The starting design was a 116-residue nanobody modelled against an antibiotic biosynthesis monooxygenase from an Actinomycetota bacterium, possibly just one domain of that enzyme. It lay across two target helices and a loop, using framework residues as well as all three CDRs. All structures here were predicted, and all binding outcomes were computed from them rather than measured. Residues are numbered sequentially along each chain, not by an antibody scheme.

Target sequence: MIVEHALFTIRAGSEADFEAAFEQARLVIATSQGFGSLNLSRCIETPEQYLLLVEWDTLEDHTVGFRESELFVEWRRILSPYFDSLPEVTHFTPLTRS

Starting nanobody: QVQLQESGGGLVQPGGSLRLSCAASGDISSIYAMGWYRQSPGKQRELVATIKRNGKADHVYSVKGRFTISRENAKNAWYLQMNSLKPEDTGVYYCHAVSRRGKKSWGQGTQVTVSS

Predicted starting complex, target first:
């Protein structure tokens, strides 16, 4: 299991519309093989920034399975109109047990 | 190849109920997740509800508590139970399947009309 860390910067004034659009997007990504769970959070200090954390079974489930699929095309169609800049995406191996 | 056939659409009064059915045939083993999209007049097609092969279901907020997706493995079918219908729910409903590699398959659609 790995964690995707995605930081979104949303165009000013589009935050509510982005949050509404994310309701569609979260169902899309949830149908991808290897998807575990997600959490979307809004930055308190910088309210146009959002943190998405996604649990995947493997790195390749995200970087290949999802990113190279028709699901990712739909994901981008739903969300990209609200981005001020390209999302910053990194991946983490959890080190904490139980 | 996966083939999908919807049924159960129709005309209903506000507050009424409908149950949509989707039957799958062909390469059933390739299906990882299934769901329902809808397209209202003049709008883009939107995802309404999904259910994974493991039974985990999810719904968009606007239909949560009113719509319930379910599956019946013995019949290779899944359903959308729609309660407390509103005029805003009017549209063409498409059943939809996702393969393990994220490829989508679509039904031809069934009309749902909610009007007084």
């Amino acid at each position: 299991m790995i964690v995707e860390h995605a930081l979104f910067t949303i165009r000013a004034g589009s935050e509510a519309d982005f949050e509404a659009a994310f309701e569609q997007a979260r169902l899309v990504i949830a149908t991808s093989q290897g998807f575990g769970s997600l959490n979307l959070s809004r930055c308190i200090e910088t309210p146009e920034q959002y943190l998405l954390l996604v649990e995947w079974d493997t790195l390749e489930d995200h970087t290949v399975g999802f990113r190279e699929s028709e699901l990712f095309v739909e994901w981008r169609r739903i969300l990209s109109p609200y981005f001020d800049s390209l999302p910053e995406v990194t991946h983490f191996t959890p080190l904490t047990r139980s | 190849q996966v083939q999908l056939q919807e049924s159960g659409g129709g005309l209903v009064q506000p507050g009424g109920s409908l149950r949509l059915s989707c039957a799958a045939s062909g390469d059933i083993s390739s299906i990882y997740a299934m769901g329902w999209y809808r397209q209202s007049p003049g709008k883009q097609r939107e995802l309404v509800a999904t259910i994974k092969r493991n039974g985990k279901a999810d719904h968009v907020y606007s239909v949560k508590g009113r719509f319930t997706i379910s599956r019946e493995n013995a019949k290779n079918a899944w359903y959308l139970q729609m309660n407390s219908l509103k005029p805003e729910d009017t549209g063409v409903y498409y059943c939809h399947a996702v393969s393990r590699r994220g490829k989508k398959s679509w039904g031809q659609g069934t009309q749902v009309t909610v009007s007084s």

On one helix, the target's Leu27 was covered by the binder's Leu47, Thr50, Asp58 and Val60, with Asp58 also forming a salt bridge to target Arg26. Binder Tyr32, Ala33, Thr50 and Val98 gathered around target Thr31, while binder Lys52 hydrogen-bonded to the backbone of Ala30 and Phe35. On the other helix, binder Lys104 engaged Glu70, Leu71 and Glu74. Each round mutated the best design so far, called the parent.

Round 1 combined T50R in CDR2 with R100N in CDR3, and the variant was predicted to associate far less readily than the parent. Thr50 had rested on the target's Leu27 and Thr31, and Arg100 on its Gln33. The variant could not be placed reliably. A charged arginine may suit the largely nonpolar surface around Leu27 poorly, though either mutation could have been responsible.

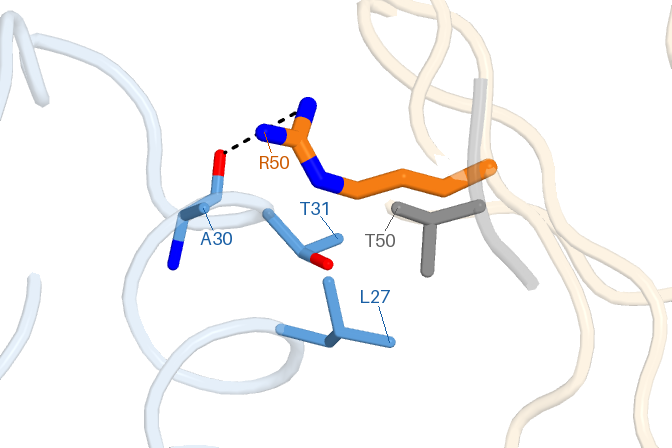
T50R beside target Leu27, Ala30 and Thr31, with the old side chain gray, the new one orange and target residues blue. Only one of the repeated predictions is pictured each time, with dashes for its possible hydrogen bonds; a bond that most other predictions lack is treated as absent in the text.

Round 2 introduced T50F and R100F, and the modelled interaction gained strength. Phe50 kept the contacts with target Leu27 and Thr31 and also reached Ala30, while Phe100 only grazed Gln33. Binder Tyr32 traded its packing on Thr31 for a hydrogen bond to the Gln33 backbone. A broad ring covering more of the helix was a plausible explanation, although the mutations were not separated here. Both were carried forward.

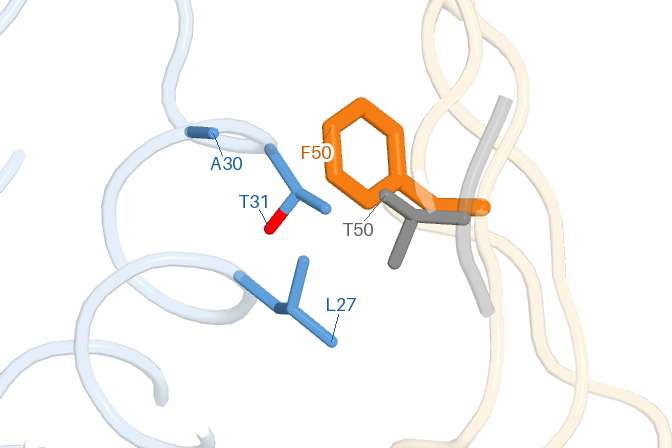
T50F with target Leu27, Ala30 and Thr31.

Round 3 paired F50T with K103R in CDR3, and likely lost to the parent on predicted binding. Of the target residues under the ring, threonine retained only Thr31, and binder Tyr32 lost its hydrogen bond. Arg103 merely brushed target Glu70, as the lysine had, which suggested that position 50 mattered more.

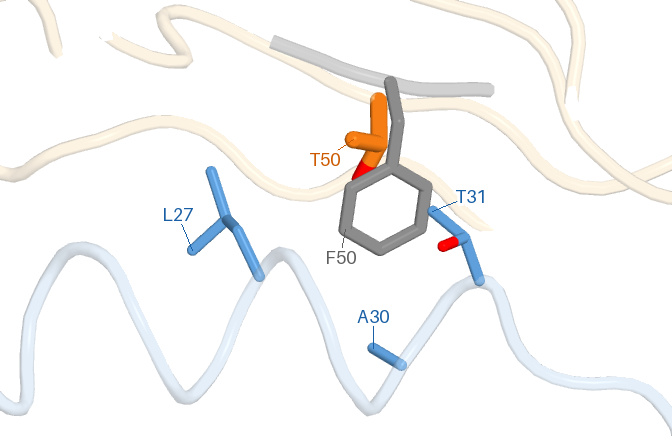
F50T with target Leu27, Ala30 and Thr31.

Round 4 made Y32F in CDR1 together with F50A, which seemed to hurt computed binding. Phe32, lacking the hydroxyl, still leaned on target Gln33 but gave up the hydrogen bond and the contact with Ser32. Ala50 scarcely reached Thr31. Both sites lost contact, so neither could be blamed alone.

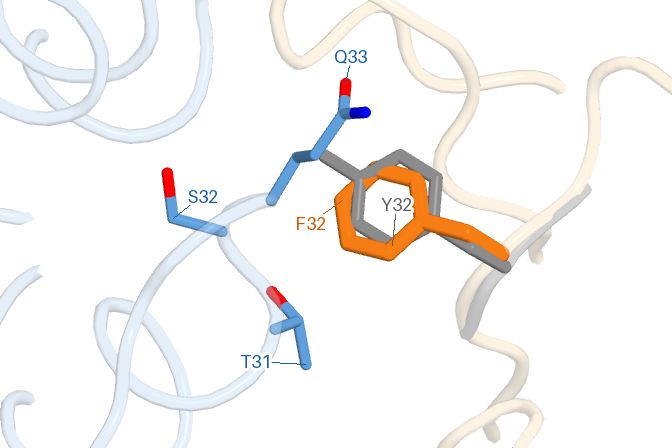
Y32F with target Thr31, Ser32 and Gln33.

Round 5 brought D58F in CDR2 and V98L in CDR3, and association was predicted to be much poorer. Asp58 had paired with target Arg26 and lain against Leu27, while Val98 had touched Leu71. No dependable pose emerged. Phenylalanine cannot form the salt bridge, and leucine may have crowded its site.

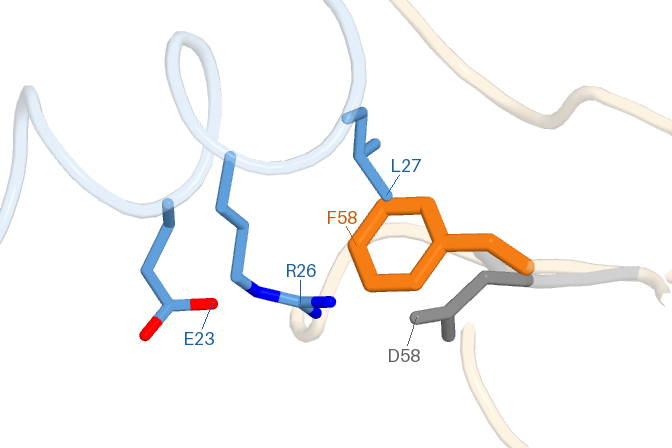
D58F, overlaid on the parent's pose, with target Glu23, Arg26 and Leu27.

Round 6 tried Y32T and V98H, and the predicted interaction lost a great deal of strength. The binder's placement was again uncertain. Threonine may have been too short to replace Tyr32 along the target's Ser32 and Gln33, and histidine put a larger, polar group where valine had met the nonpolar Leu71.

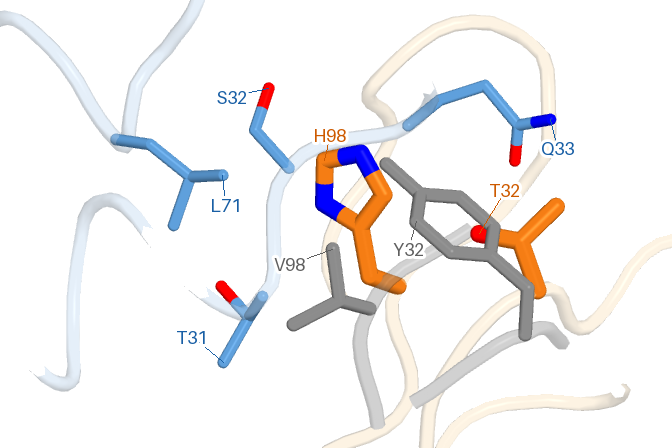
Y32T and V98H with target Thr31, Ser32, Gln33 and Leu71.

Round 7 joined F50M to G102R in CDR3, and likely fell far behind the parent in modelled binding, with no trustworthy complex. Flexible methionine replaced the ring over target Leu27, Ala30 and Thr31. Arginine replaced a glycine that had skimmed the target's Gly65, Ser69, Glu70 and Leu71, where room may have been scarce.

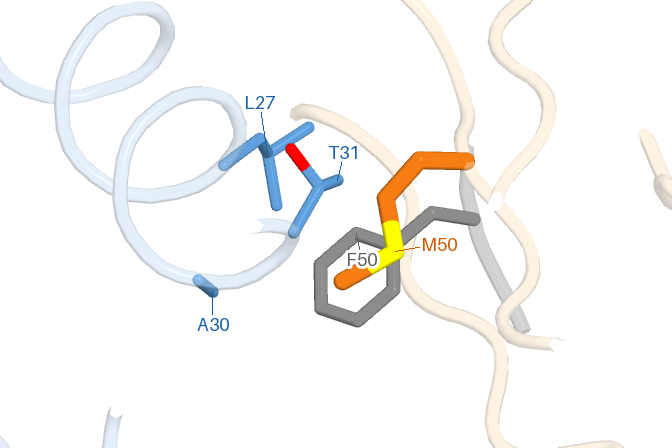
F50M with target Leu27, Ala30 and Thr31.

Round 8 tested G102L alone, and it seemed to hurt predicted binding severely. The glycine's light contacts gave way to an unresolved pose. Although leucine might seem a natural partner for target Leu71, the position apparently could not accommodate it.

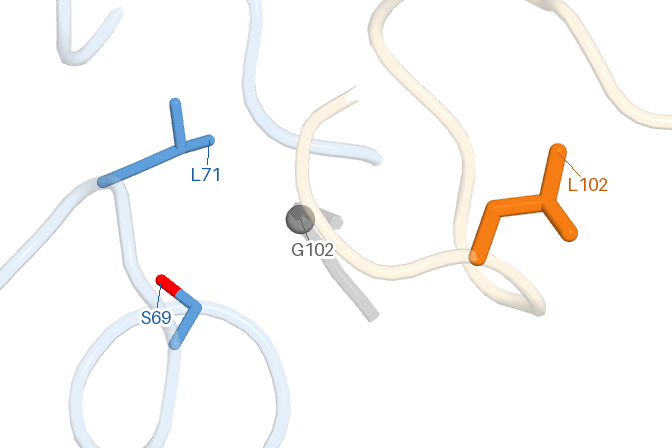
G102L, overlaid on the parent's pose, with target Ser69 and Leu71.

Round 9 tested G102S, and this variant was expected to associate far less readily than the parent. Even small, polar serine left no reliable placement. Together with arginine and leucine, it suggested that CDR3 needed glycine here, either to approach the target closely or to adopt a backbone shape that other residues resist.

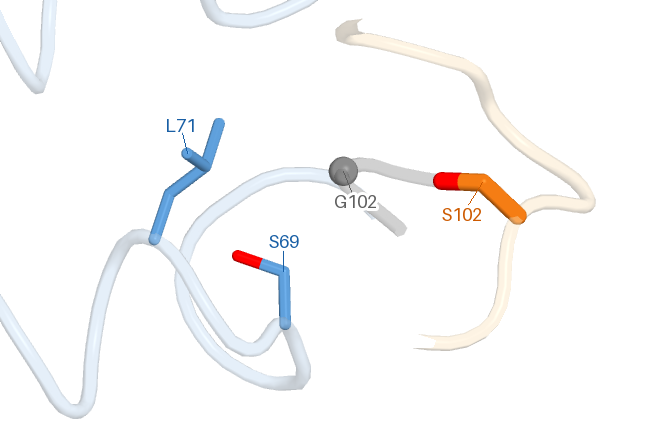
G102S, overlaid on the parent's pose, with target Ser69 and Leu71.

Round 10 made A33T in CDR1, and the computed interaction grew stronger. Alanine had only packed against target Thr31, whereas threonine also hydrogen-bonded to its backbone. A small side chain with a hydroxyl probably suited the end of this helix, where backbone carbonyls tend to be free. Binder Lys52 gained a hydrogen bond to the target's Ser32 backbone, although binder Glu46 lost one to Gln24. This variant became the parent.

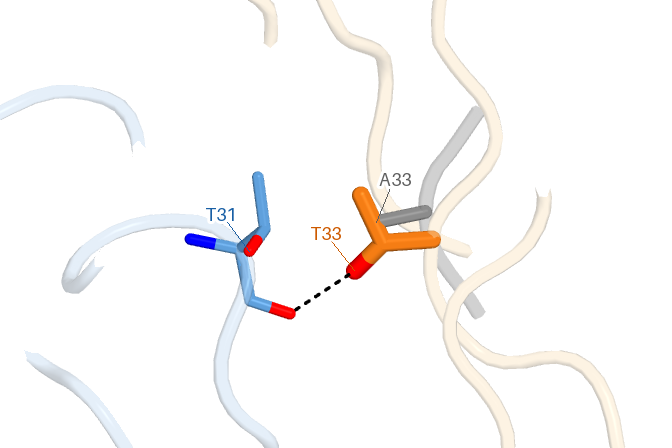
A33T with target Thr31.

Round 11 combined Y32N with K104F in CDR3, and likely beat the parent on predicted binding. Asn32 touched the target loop more lightly than tyrosine had. Phe104 kept the backbone hydrogen bond to target Glu70 and spread over Glu70, Leu71 and Glu74. The lysine's salt bridge to Glu74 disappeared, but binder Arg45 formed one instead, while coming close to the like-charged target Arg77. The ring may have added useful packing while the acid kept a partner, though neither mutation was tested alone. Both were kept.

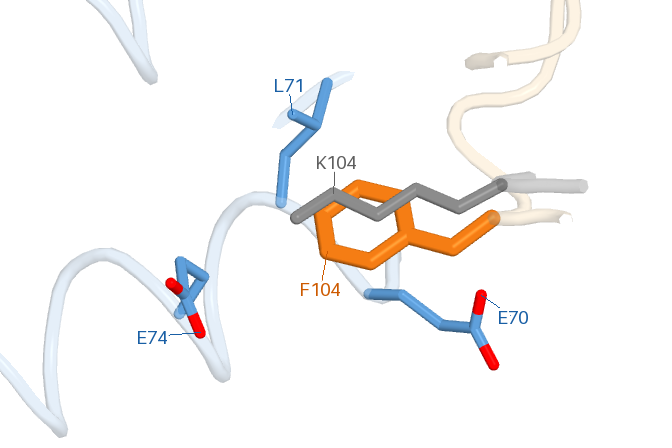
K104F with target Glu70, Leu71 and Glu74.

Round 12 made F50L alone, which seemed to do great harm to modelled binding. Leucine held target Leu27 but not Ala30 or Thr31, and binder Thr33 lost its hydrogen bond. Being hydrophobic was apparently not enough, and the ring's breadth may also have steadied its neighbours.

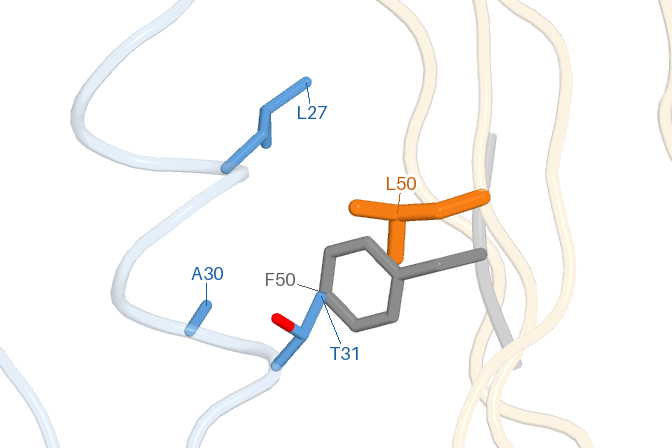
F50L with target Leu27, Ala30 and Thr31.

Round 13 introduced F100Y and F104P, and the variant was predicted to associate much less readily. Tyr100 sat on target Gln33 as phenylalanine had. Pro104 touched only Glu70 and, having no amide hydrogen, could not donate a backbone hydrogen bond. The hydrogen bonds from binder Gly102 to Glu70 and from binder Tyr37 to Glu74 also vanished, pointing to proline as the likelier cause.

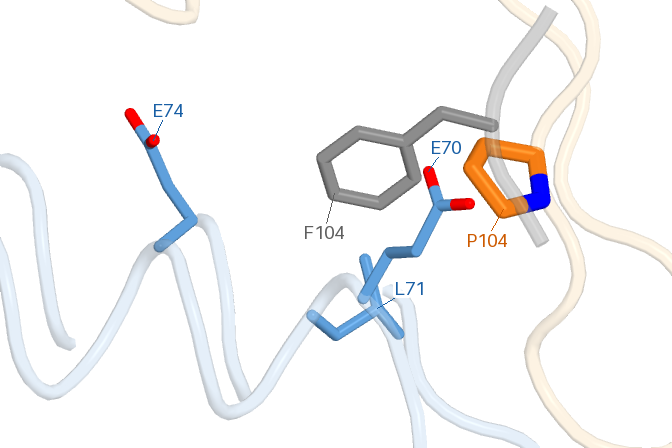
F104P with target Glu70, Leu71 and Glu74.

Round 14 tested K52N in CDR2, and the predicted interaction weakened sharply. Lysine had lain along target Thr31 and hydrogen-bonded to the backbone of Ala30 and Ser32, while asparagine made no lasting contact. Binder Lys56 also lost its hydrogen bond to the Gly36 backbone. Lysine's reach and positive tip probably suited the carbonyls at the helix end.

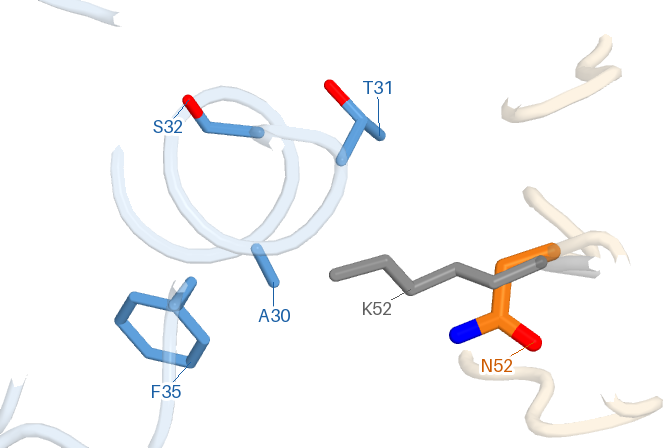
K52N with target Ala30, Thr31, Ser32 and Phe35.

Round 15 paired F50N with K103P, and likely lost heavily to the parent on computed binding. Asn50 made a hydrogen bond to the target's Leu27 backbone in place of the ring's packing, and binder Lys52 slipped off Thr31 and Ser32. Pro103 stayed at the margin of Glu70, although it may have altered the shape of CDR3.

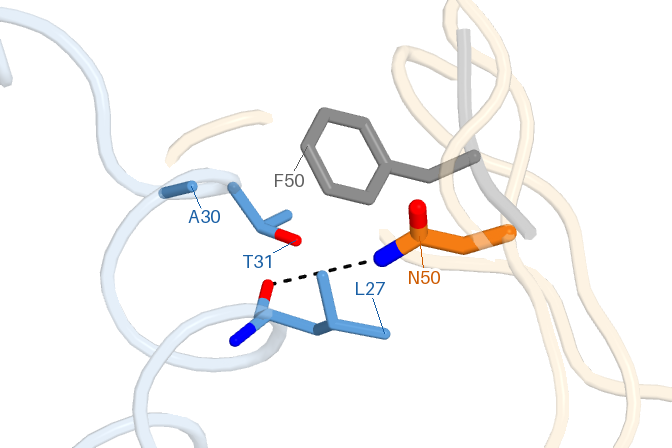
F50N with target Leu27, Ala30 and Thr31.

Round 16 combined F50T and F104M, which seemed to hurt predicted binding badly. Met104 reproduced the phenylalanine's contacts with target Glu70, Leu71 and Glu74. Thr50, however, held only Leu27, binder Thr33 lost its hydrogen bond, and binder Lys52 let go of Thr31 and Ser32.

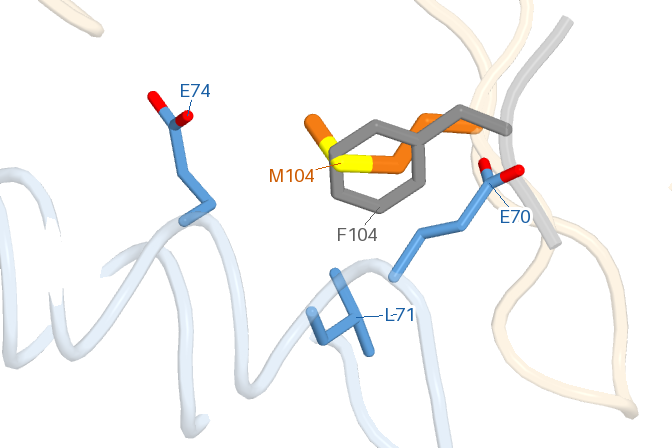
F104M with target Glu70, Leu71 and Glu74.

Round 17 made F50T alone, and association was predicted to be far weaker than the parent's. Threonine again held only target Leu27, with the same losses at binder Thr33 and Lys52. This mutation was therefore enough to account for the previous round, leaving methionine's effect at position 104 unsettled.

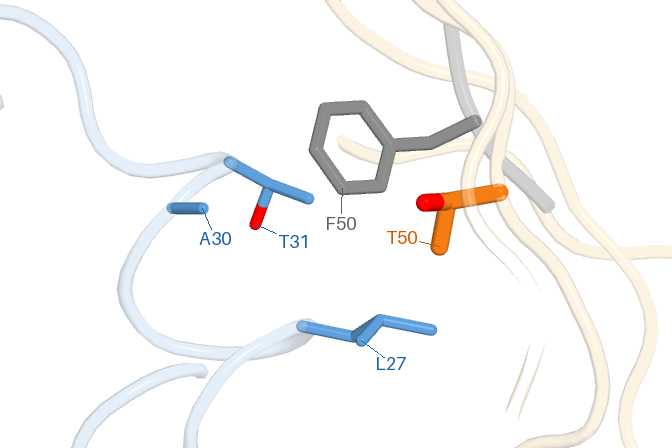
F50T with target Leu27, Ala30 and Thr31.

Round 18 brought F50L together with K52R, and the modelled interaction lost much of its strength. Leu50 again reached only target Leu27. Arg52 kept the positive charge but just grazed Ala30, without lysine's hydrogen bonds. Since F50L had been very damaging by itself, arginine's share could not be judged.

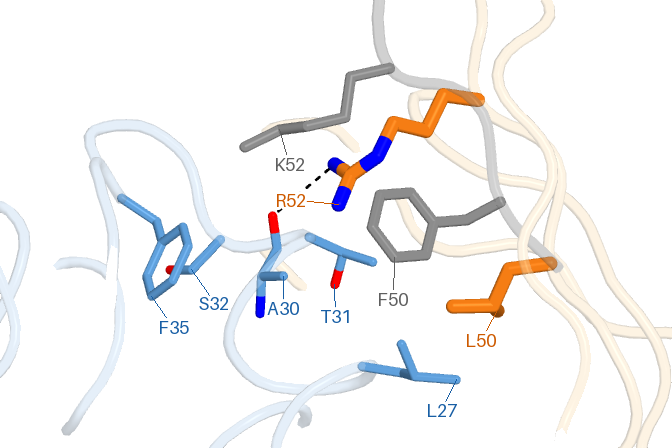
F50L and K52R with target Leu27, Ala30, Thr31, Ser32 and Phe35.

The best design overall came from round 11 and carried Y32N, A33T, T50F, R100F and K104F. Its interface was confidently modelled, and it was predicted to bind far better than the starting nanobody.

Final nanobody: QVQLQESGGGLVQPGGSLRLSCAASGDISSINTMGWYRQSPGKQRELVAFIKRNGKADHVYSVKGRFTISRENAKNAWYLQMNSLKPEDTGVYYCHAVSFRGKFSWGQGTQVTVSS

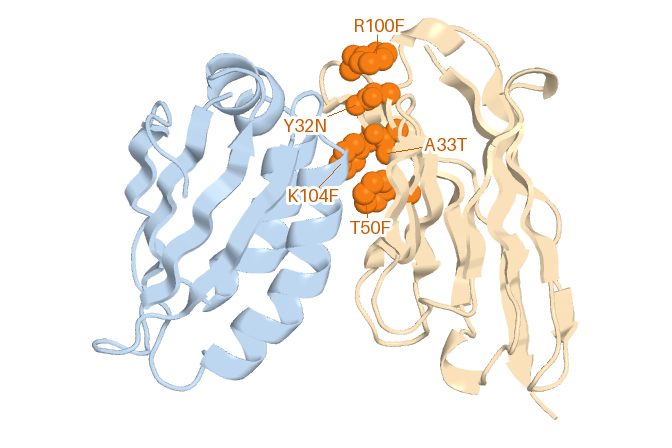
The whole final complex, with the target pale blue, the binder pale orange and the side chains that differ from the start as orange spheres.

The predictions favored a binder that covers the nonpolar faces of both helices and satisfies the polar groups around them. The clearest preference was for phenylalanine at binder position 50, spanning target Leu27, Ala30 and Thr31. Beside it, they favored small, hydrogen-bonding Thr33 and long, positive Lys52 against the backbone at the helix end. Binder Leu47 and Val60 completed the cover on Leu27, and acidic Asp58 paired with target Arg26, though none of these was tested alone.

On the other helix, the favored arrangement kept glycine at binder position 102 and placed a large hydrophobic side chain at 104, with both backbones hydrogen-bonded to target Glu70. Binder Val98 met Leu71, framework Tyr37 and Arg45 served Glu74, and Gln44 bonded to Arg77. Asn32 and Phe100 came in with other mutations, so their own value remained uncertain. The predictions argued against smaller, aliphatic or polar residues at 50, a short side chain at 52 and any side chain at 102, and less directly against proline at 104 or extra bulk at 98.